Engineer: A binder at this site on the Clr5 domain-containing protein from Mycosphaerellaceae must cover nonpolar side chains while satisfying exposed backbone and accommodating nearby positive charges.

The target sequence is: MSEPKMKRHQRIVDYFEQEYGQLGSTLAGWQAFSRDVGVPEGKSITQCKKFLKAVNVNIVDFVAAKKNGTAVYQFRSRAALAEYIRGHRSKRFPLGKAKEDSFLKSLLIHLV

The starting nanobody is: EVQLVESGGGLVQAGGSLRLSCVASGITADLLNMAWYRQPPGNERDWVATIINDKTFYADSVKGRFTVSRDNAKNTLYLQMNSLEPEDTATYYCWDYLRKIWGQGTLVTVSS

Folding the sequences together gives this model.
């Protein structure tokens, strides 16, 4: 992975920490994340995660859409998202980086 | 212009059934992240059911009685309501999470 791509991935981690809070410890943070992704705001962190598992969203595209004030594309299936990433390697997000942030981890679970 | 229009509401006896429809116009996407909400007279709008891709979710008060579904060919969201109770009396709205638009609502009145 080239140095520019590594810097972009770190900026994505920093973005989530800035926007939704570190550690994923507050319901308000999960509710804000849920609103931005386009799923119901759960009444608990567990319920928020349950709804988020049903959506198929590319991490890189989500951040871009959020920064641009546009709706993020939601893929119909995990397979469709995987095929999109295979065709566009710039849309891949490293597993190790995703595990550093609770919100990123919730979107990554859909790929597994 | 994207619009959501609900229909199918009316007066029904307790124990009866109704099917609500929400027709989306101006939407070209095959996949909808959609919900039903309801507003009882003099009360706040409450979440009823959500469909995200192939997954459905229900409020505890309607589980086993209501079913949300979608016909992509018709860009229509449905809510099948069975075993209706007077407490289900409300104006029912459809909601598009991605586009953040509400329908105009359809009134359901359940008489004892």
């Amino acid at each position: 992975m080239s140095e520019p791509k590594m810097k972009r991935h770190q900026r994505i981690v920093d973005y989530f920490e800035q926007e939704y809070g570190q550690l994923g410890s507050t319901l308000a943070g999960w509710q804000a994340f849920s609103r931005d992704v386009g799923v119901p705001e759960g009444k608990s962190i567990t319920q928020c995660k349950k709804f988020l598992k049903a959506v198929n969203v590319n991490i890189v595209d989500f951040v871009a859409a959020k920064k641009n004030g546009t709706a993020v594309y939601q893929f119909r299936s995990r397979a469709a998202l995987a095929e999109y990433i295979r065709g566009h390697r710039s849309k891949r997000f490293p597993l190790g980086k995703a595990k550093e942030d609770s919100f990123l981890k919730s979107l990554l679970i859909h790929l597994v | 212009e994207v619009q959501l229009v609900e229909s199918g509401g009316g007066l029904v006896q307790a124990g009866g059934s109704l099917r609500l429809s929400c027709v989306a116009s101006g939407i070209t996407a095959d996949l909808l992240n959609m919900a039903w909400y309801r507003q009882p007279p003099g009360n706040e709008r409450d979440w009823v059911a959500t469909i995200i891709n192939d997954k459905t979710f229900y409020a505890d008060s309607v589980k086993g009685r209501f079913t949300v579904s979608r016909d992509n060919a018709k860009n229509t969201l449905y809510l099948q309501m069975n075993s209706l109770e007077p407490e289900d009396t409300a104006t029912y709205y459809c909601w598009d999470y991605l586009r953040k638009i509400w329908g105009q609502g359809t009134l359901v009145t359940v008489s004892s």

How does it meet that surface?

Analyst: All structures and outcomes here are predictions from a modeled interface, not measurements. Numbering is sequential along each chain, with no antibody scheme. The binder's Trp47, Ile52 and Phe57 lie against a target helix bearing Lys50, Phe51 and Ala54. Its Tyr97 covers the target's Gly38 to Pro40 loop, and CDR1 reaches the target's Gln74 and Arg76.

Engineer: What does the first trial, I52Y in CDR2 with Y97S in CDR3, do?

Analyst: It is predicted to destabilize the complex greatly. The binder's Ile52 originally fits against target Val39, Ala54 and Val55. Tyrosine may crowd that spot, while serine removes the ring covering the loop, but the variant cannot be placed reliably enough to tell.

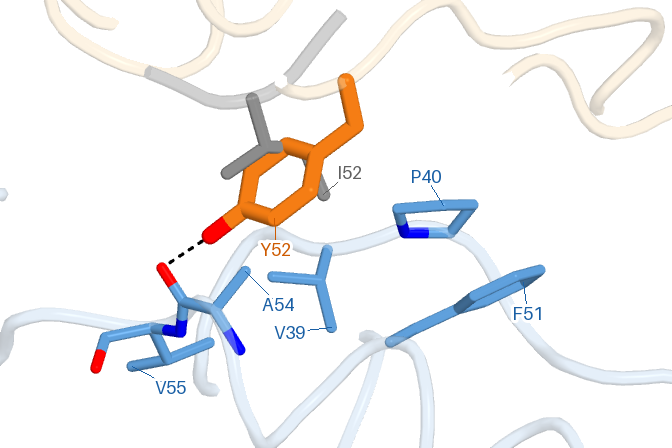
I52Y is shown near target Val39, Ala54 and Val55, with the old side chain gray, the new one orange and target residues blue. Only one of the repeated predictions is pictured each time, with dashes for its possible hydrogen bonds; only those that persist from model to model count as bonds in the text.

Engineer: What about A29G and D30E in CDR1?

Analyst: That pair is superior by the score and is carried forward. Binder position 29 has no consistent target contact before or after, and Glu30 keeps the salt bridge that aspartate makes to target Arg76. A longer acid or a more flexible loop might ease that pairing, though neither swap is isolated.

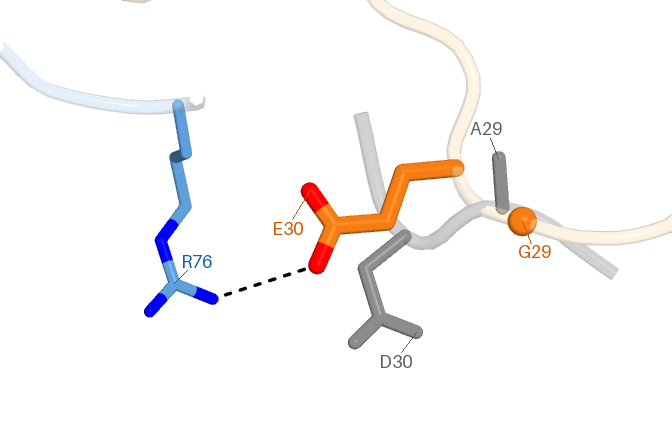
D30E and A29G are shown with target Arg76.

Engineer: And N53D in CDR2 with L98I in CDR3?

Analyst: This is expected to be a much weaker binder than the best design so far. The binder's Asn53 hydrogen-bonds to the backbone of target Ala54 and rests against Arg76, whereas aspartate only grazes that region. Plausibly, it lacks the hydrogen-bond donor needed there. Ile98 still meets target Gln74, but binder Leu32 and Lys55 lose their contacts with Gln74 and Ala54.

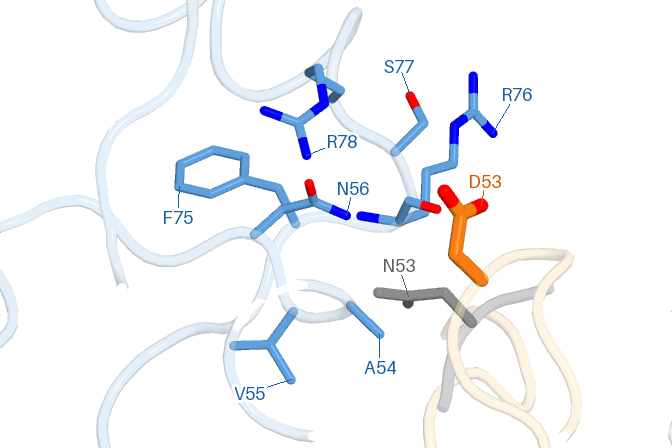
N53D is shown near target Ala54, Asn56, Arg76 and Ser77.

Engineer: Suppose L98I comes with K55N in CDR2 instead.

Analyst: The score is about level, so neither is kept. Binder positions 55 and 98 still touch target Ala54 and Gln74, respectively, and binder Lys100 gains a hydrogen bond to the backbone of target Arg35. This points to N53D as the likely problem in the previous trial.

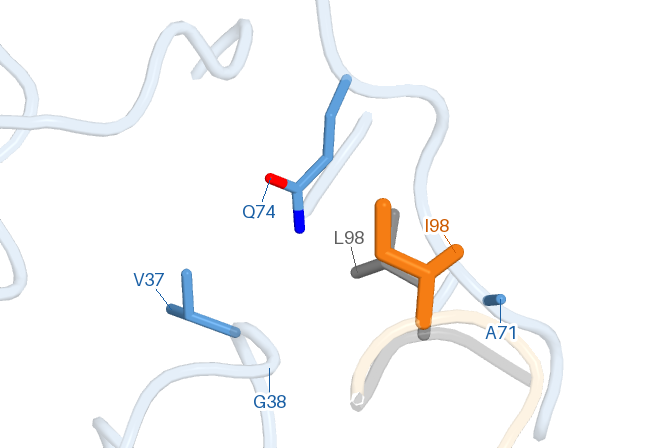
L98I is shown near target Val37, Gly38, Ala71 and Gln74.

Engineer: How do E30S and L98T fare?

Analyst: They are predicted to destabilize the complex. The binder loses both the salt bridge to target Arg76 and Leu98's contact with target Gln74. The shorter, neutral side chains find no lasting partners, and either loss could matter.

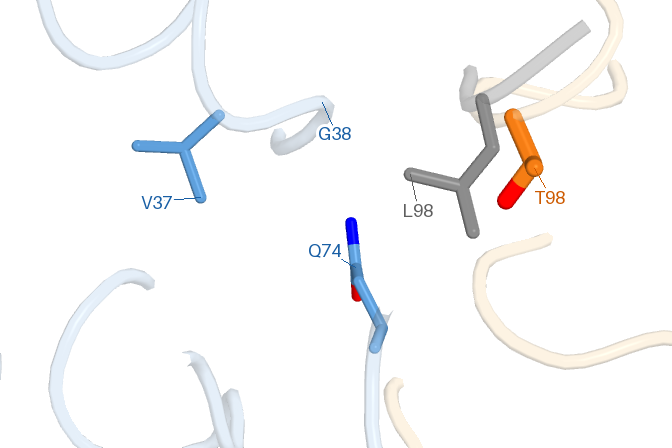
L98T is shown near target Val37, Gly38 and Gln74.

Engineer: What happens with Y97W and K100E, both in CDR3?

Analyst: The result is far inferior by the score. Trp97 covers the same target loop as tyrosine, Glu100 gives up lysine's faint touch on target Arg35, and binder Leu32 leaves target Gln74. Ring bulk or charge reversal might contribute, but these contacts do not explain so large a drop.

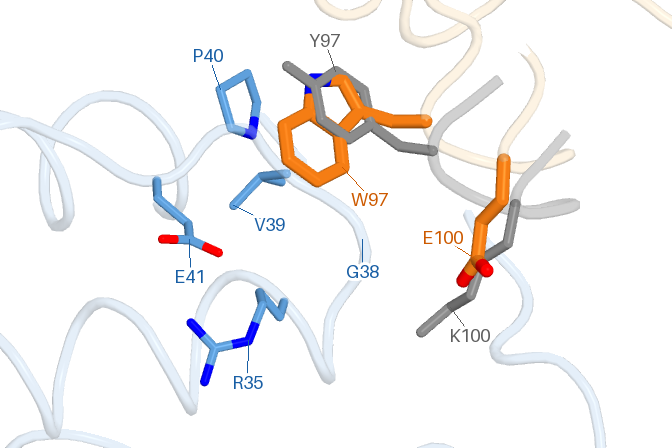
Y97W and K100E are shown with target Arg35, Gly38, Val39 and Pro40.

Engineer: And T50P in CDR2 with Y97F?

Analyst: These are predicted to stabilize the complex, and both join the best design so far. Binder Pro50 still touches target Pro40, and Phe97 still covers that loop. Each swap removes a hydroxyl, which may suit this largely nonpolar patch.

In the binder's framework, Asp46 gains a salt bridge to target Lys43, while Trp47 gains a hydrogen bond to the backbone of target Glu41 and contact with target Gln47. Binder Ile52 and Asn53 lose touch with target Val55 and Arg76. The binder seems to settle differently, and the credit belongs to the pair.

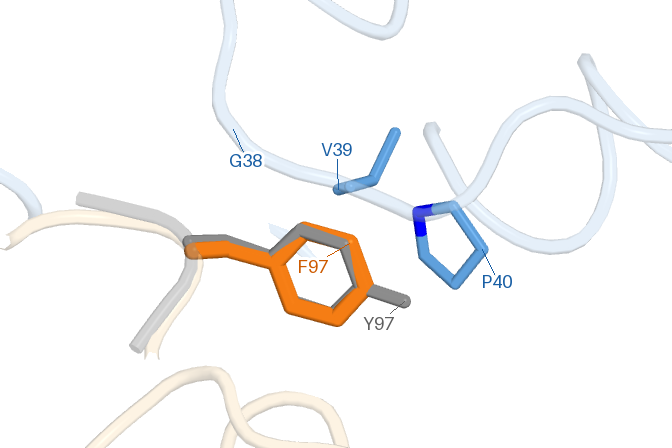
Y97F is shown against target Gly38, Val39 and Pro40.

Engineer: What does N33T in CDR1 do alone?

Analyst: It is expected to give a stronger binder and is kept. Asn33 hydrogen-bonds to target Gln74 and the backbone of Gly38. Threonine retains the Gln74 bond and trades the other for contact with target Val39, so its hydroxyl and methyl appear to suit this mixed surface. Binder Ile52 also regains target Val55, and Trp47 reaches target Lys43.

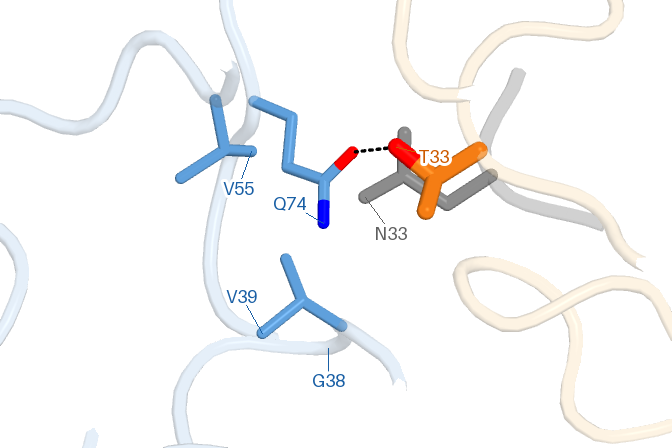
N33T is shown with target Gly38, Val39, Val55 and Gln74.

Engineer: How about L32H in CDR1 with F97L?

Analyst: That is inferior by the score to the best design so far. The binder's Leu32 lies against target Gln74 and Arg76. Histidine adds a hydrogen bond to the Arg76 backbone but leaves Gln74. Meanwhile, Leu97 misses target Pro40, which phenylalanine covers. The new bond apparently cannot repay the lost packing.

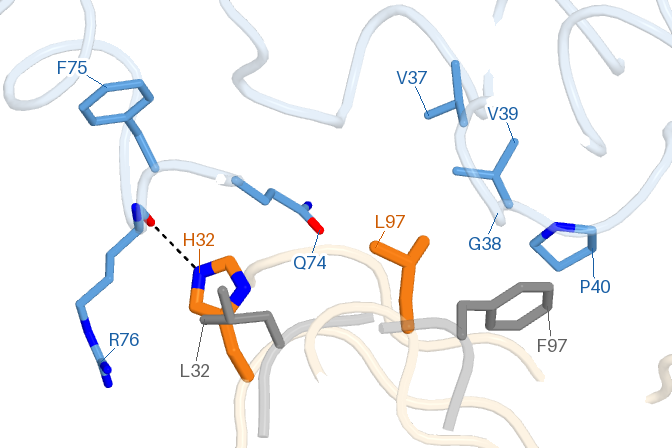
F97L and L32H are shown with target Gly38, Val39, Pro40, Gln74 and Arg76.

Engineer: What about I52R and F57W in CDR2?

Analyst: They are predicted to destabilize the complex severely. Binder Ile52 sits among target Val39, Pro40, Phe51, Ala54 and Val55, with Phe57 alongside on the helix. Burying a charge or enlarging the ring could disrupt that fit, but no dependable arrangement emerges for the variant.

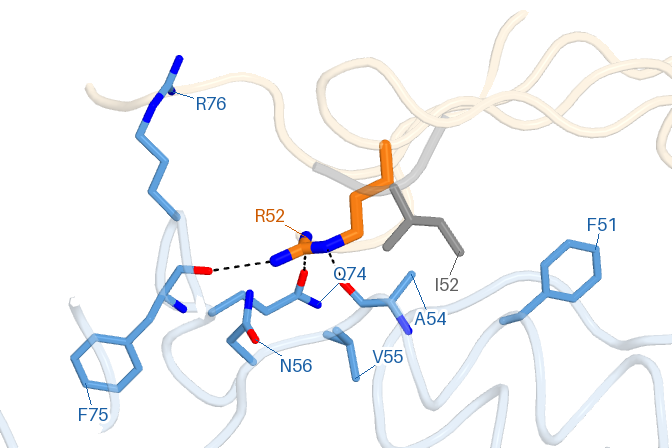
I52R is shown near target Phe51, Ala54, Val55 and Gln74.

Engineer: And I52Y by itself?

Analyst: It is far inferior by the score. Tyrosine keeps most of isoleucine's neighbors but loses target Val55. Because the swap is isolated, it suggests that this spot between loop and helix suits a compact, branched hydrocarbon better than a long ring. That also fits both earlier trials at binder position 52.

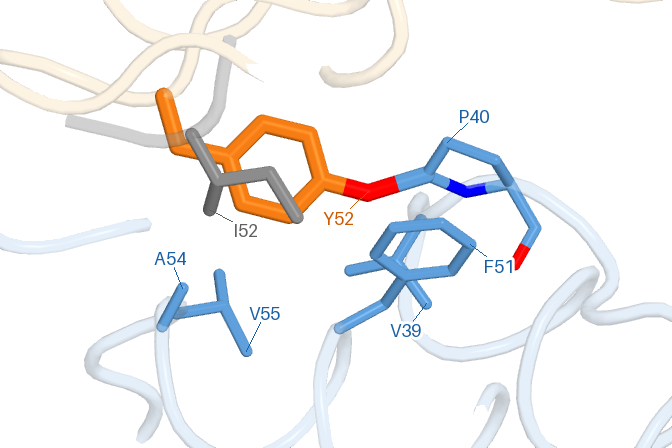
I52Y is shown among target Val39, Pro40, Phe51, Ala54 and Val55.

Engineer: What does T33P do?

Analyst: It is expected to make a weaker binder. Proline touches target Gln74 but has no hydroxyl to bond with it, and the contact with target Val39 disappears. Binder Leu32 also leaves target Arg76, perhaps because proline constrains CDR1.

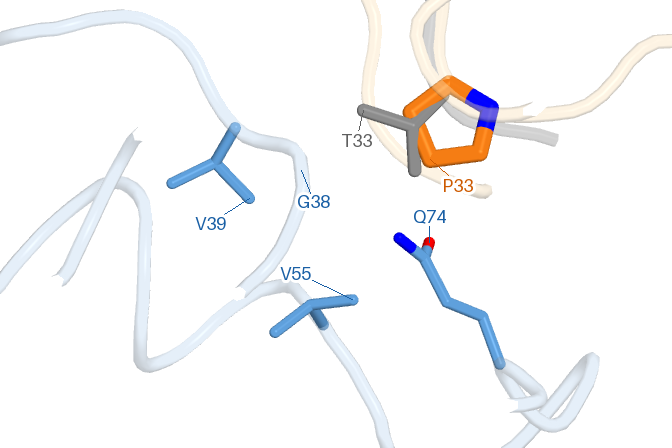
T33P is shown with target Gly38, Val39, Val55 and Gln74.

Engineer: How does F57V with F97I compare?

Analyst: The pair is predicted to destabilize the complex greatly. The binder's Phe57 spans target Lys50, Phe51 and Ala54, while the smaller valine reaches only Phe51. Ile97 keeps the same loop partners. Reduced coverage of the helix is the visible change, though losing the flat ring at 97 may also cost something.

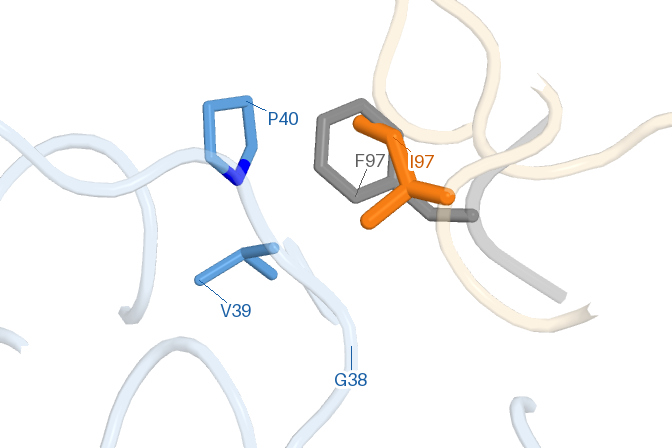
F97I is shown against target Gly38, Val39 and Pro40.

Engineer: And F57E with L98I?

Analyst: Predicted stability is about unchanged, and the best design so far stands. Binder Glu57 keeps target Phe51 and forms a salt bridge with target Lys50, which may offset the lost ring and Ala54 contact. Leu98 now only brushes target Val72, whereas isoleucine meets Gln74. Binder Trp47 loses target Pro40.

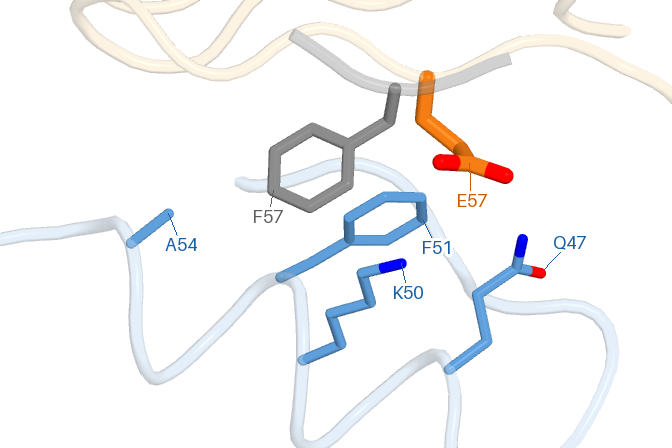
F57E is shown with target Gln47, Lys50, Phe51 and Ala54.

Engineer: What about K55N alone?

Analyst: It is roughly equal by the score and is not adopted. Either side chain rests on target Ala54, so the binder's positive charge seems unnecessary there.

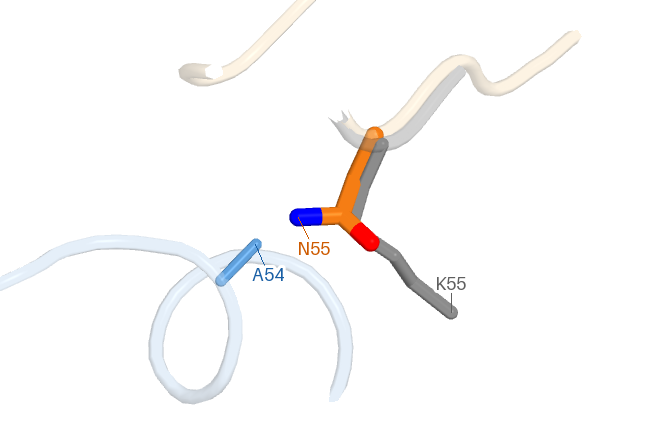
K55N is shown beside target Ala54.

Engineer: And K55N together with F97H?

Analyst: Expected binding is about the same, so the design stays as it is. Asn55 still meets target Ala54, His97 covers target Gly38 through Pro40, and binder Lys100 gains a hydrogen bond to the backbone of target Arg35. Since K55N is neutral alone, histidine's flat ring appears to be a workable substitute for phenylalanine.

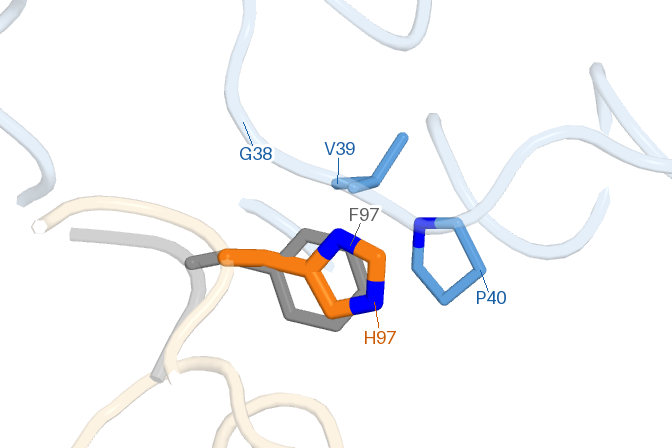
F97H is shown against target Gly38, Val39 and Pro40.

Engineer: What comes of N53L with F97I?

Analyst: That variant is inferior by the score. Binder Leu53 leans on target Arg76 but cannot make asparagine's hydrogen bond to the Ala54 backbone. Ile97 again keeps its loop partners. The missing bond is a plausible cause, although the shape change at 97 cannot be excluded.

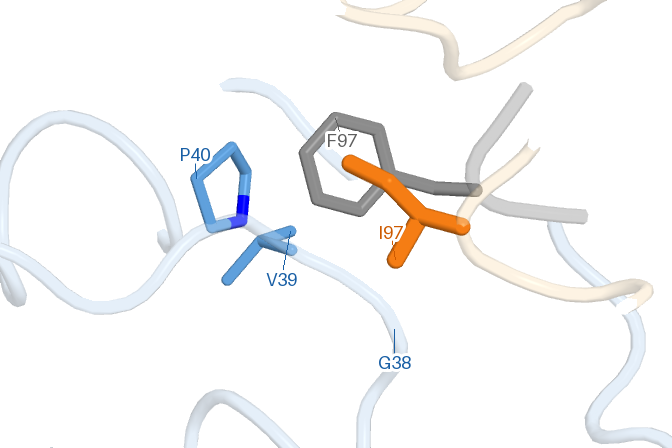
F97I is shown beside target Gly38, Val39 and Pro40.

Engineer: How does L98F fare?

Analyst: It is predicted to leave stability about the same and is not kept. Phenylalanine lies against target Ala71 and Val72, where leucine hardly reaches Val72, while binder Trp47 loses target Pro40. Added contact at this edge seems to bring no net benefit.

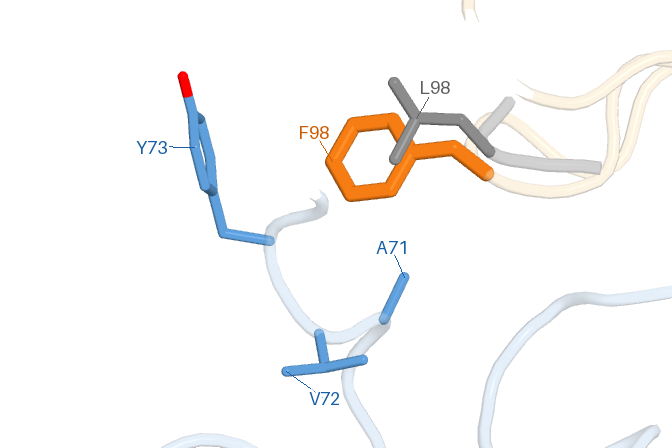
L98F is shown with target Ala71, Val72 and Tyr73.

Engineer: And N53F with F97N?

Analyst: This is expected to be a weaker binder. Phe53 spreads over target Val55, Gln74, Phe75 and Arg76 but gives up the Ala54 backbone bond. Asn97 gains a hydrogen bond to the backbone of target Gly38 but leaves Pro40. Binder Leu32, Trp47 and Ile52 also lose target Arg76, Pro40 and Val55, respectively, so the new contacts may come at the expense of the surrounding fit.

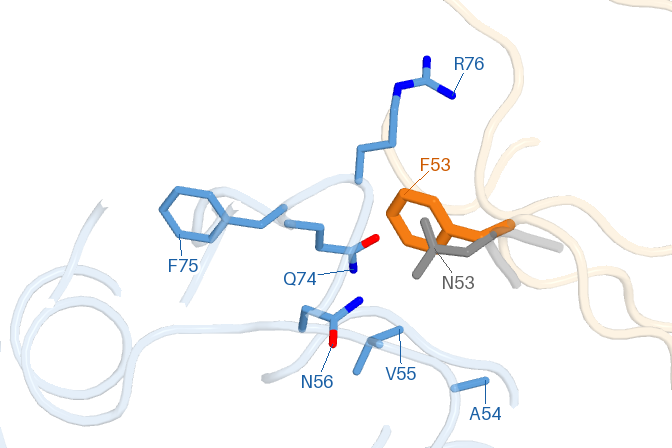
N53F is shown near target Ala54, Val55, Gln74, Phe75 and Arg76.

Engineer: Which design is best overall?

Analyst: The one carrying A29G, D30E, N33T, T50P and Y97F. It is far superior to the start by the score, and its interface is predicted with confidence.

Its sequence is: EVQLVESGGGLVQAGGSLRLSCVASGITGELLTMAWYRQPPGNERDWVAPIINDKTFYADSVKGRFTVSRDNAKNTLYLQMNSLEPEDTATYYCWDFLRKIWGQGTLVTVSS

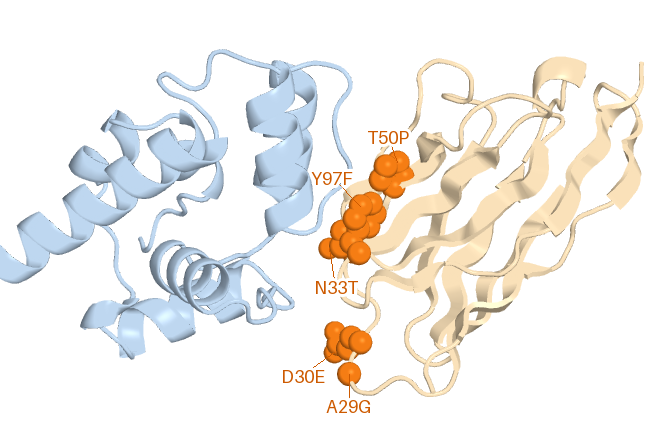
The whole final complex is shown with the target pale blue, the binder pale orange and the side chains that differ from the start as orange spheres.

Engineer: What does this target want from a binder?

Analyst: The predictions favor a closely fitted nonpolar center. The binder's branched Ile52 sits between the target's loop and helix, Pro50 and Trp47 meet target Pro40, and a modest flat ring at 97, phenylalanine or histidine, covers that loop. Binder position 57 appears to need either a ring spanning the helix or an acid reaching target Lys50.

Around that center, they favor specific polar partners: binder Thr33 with target Gln74, Asn53 with the target's Ala54 backbone, and the acids Glu30 and Asp46 with target Arg76 and Lys43. Binder positions 55 and 98 tolerate some variety.

They disfavor tyrosine at 52 and proline at 33. Less certainly, because the swaps come in pairs, they also disfavor arginine at 52, valine at 57, replacing Asn53, removing the acid at 30, and tryptophan or a ringless side chain at 97. Added contacts alone are no guarantee of stronger predicted binding, especially when existing packing is lost.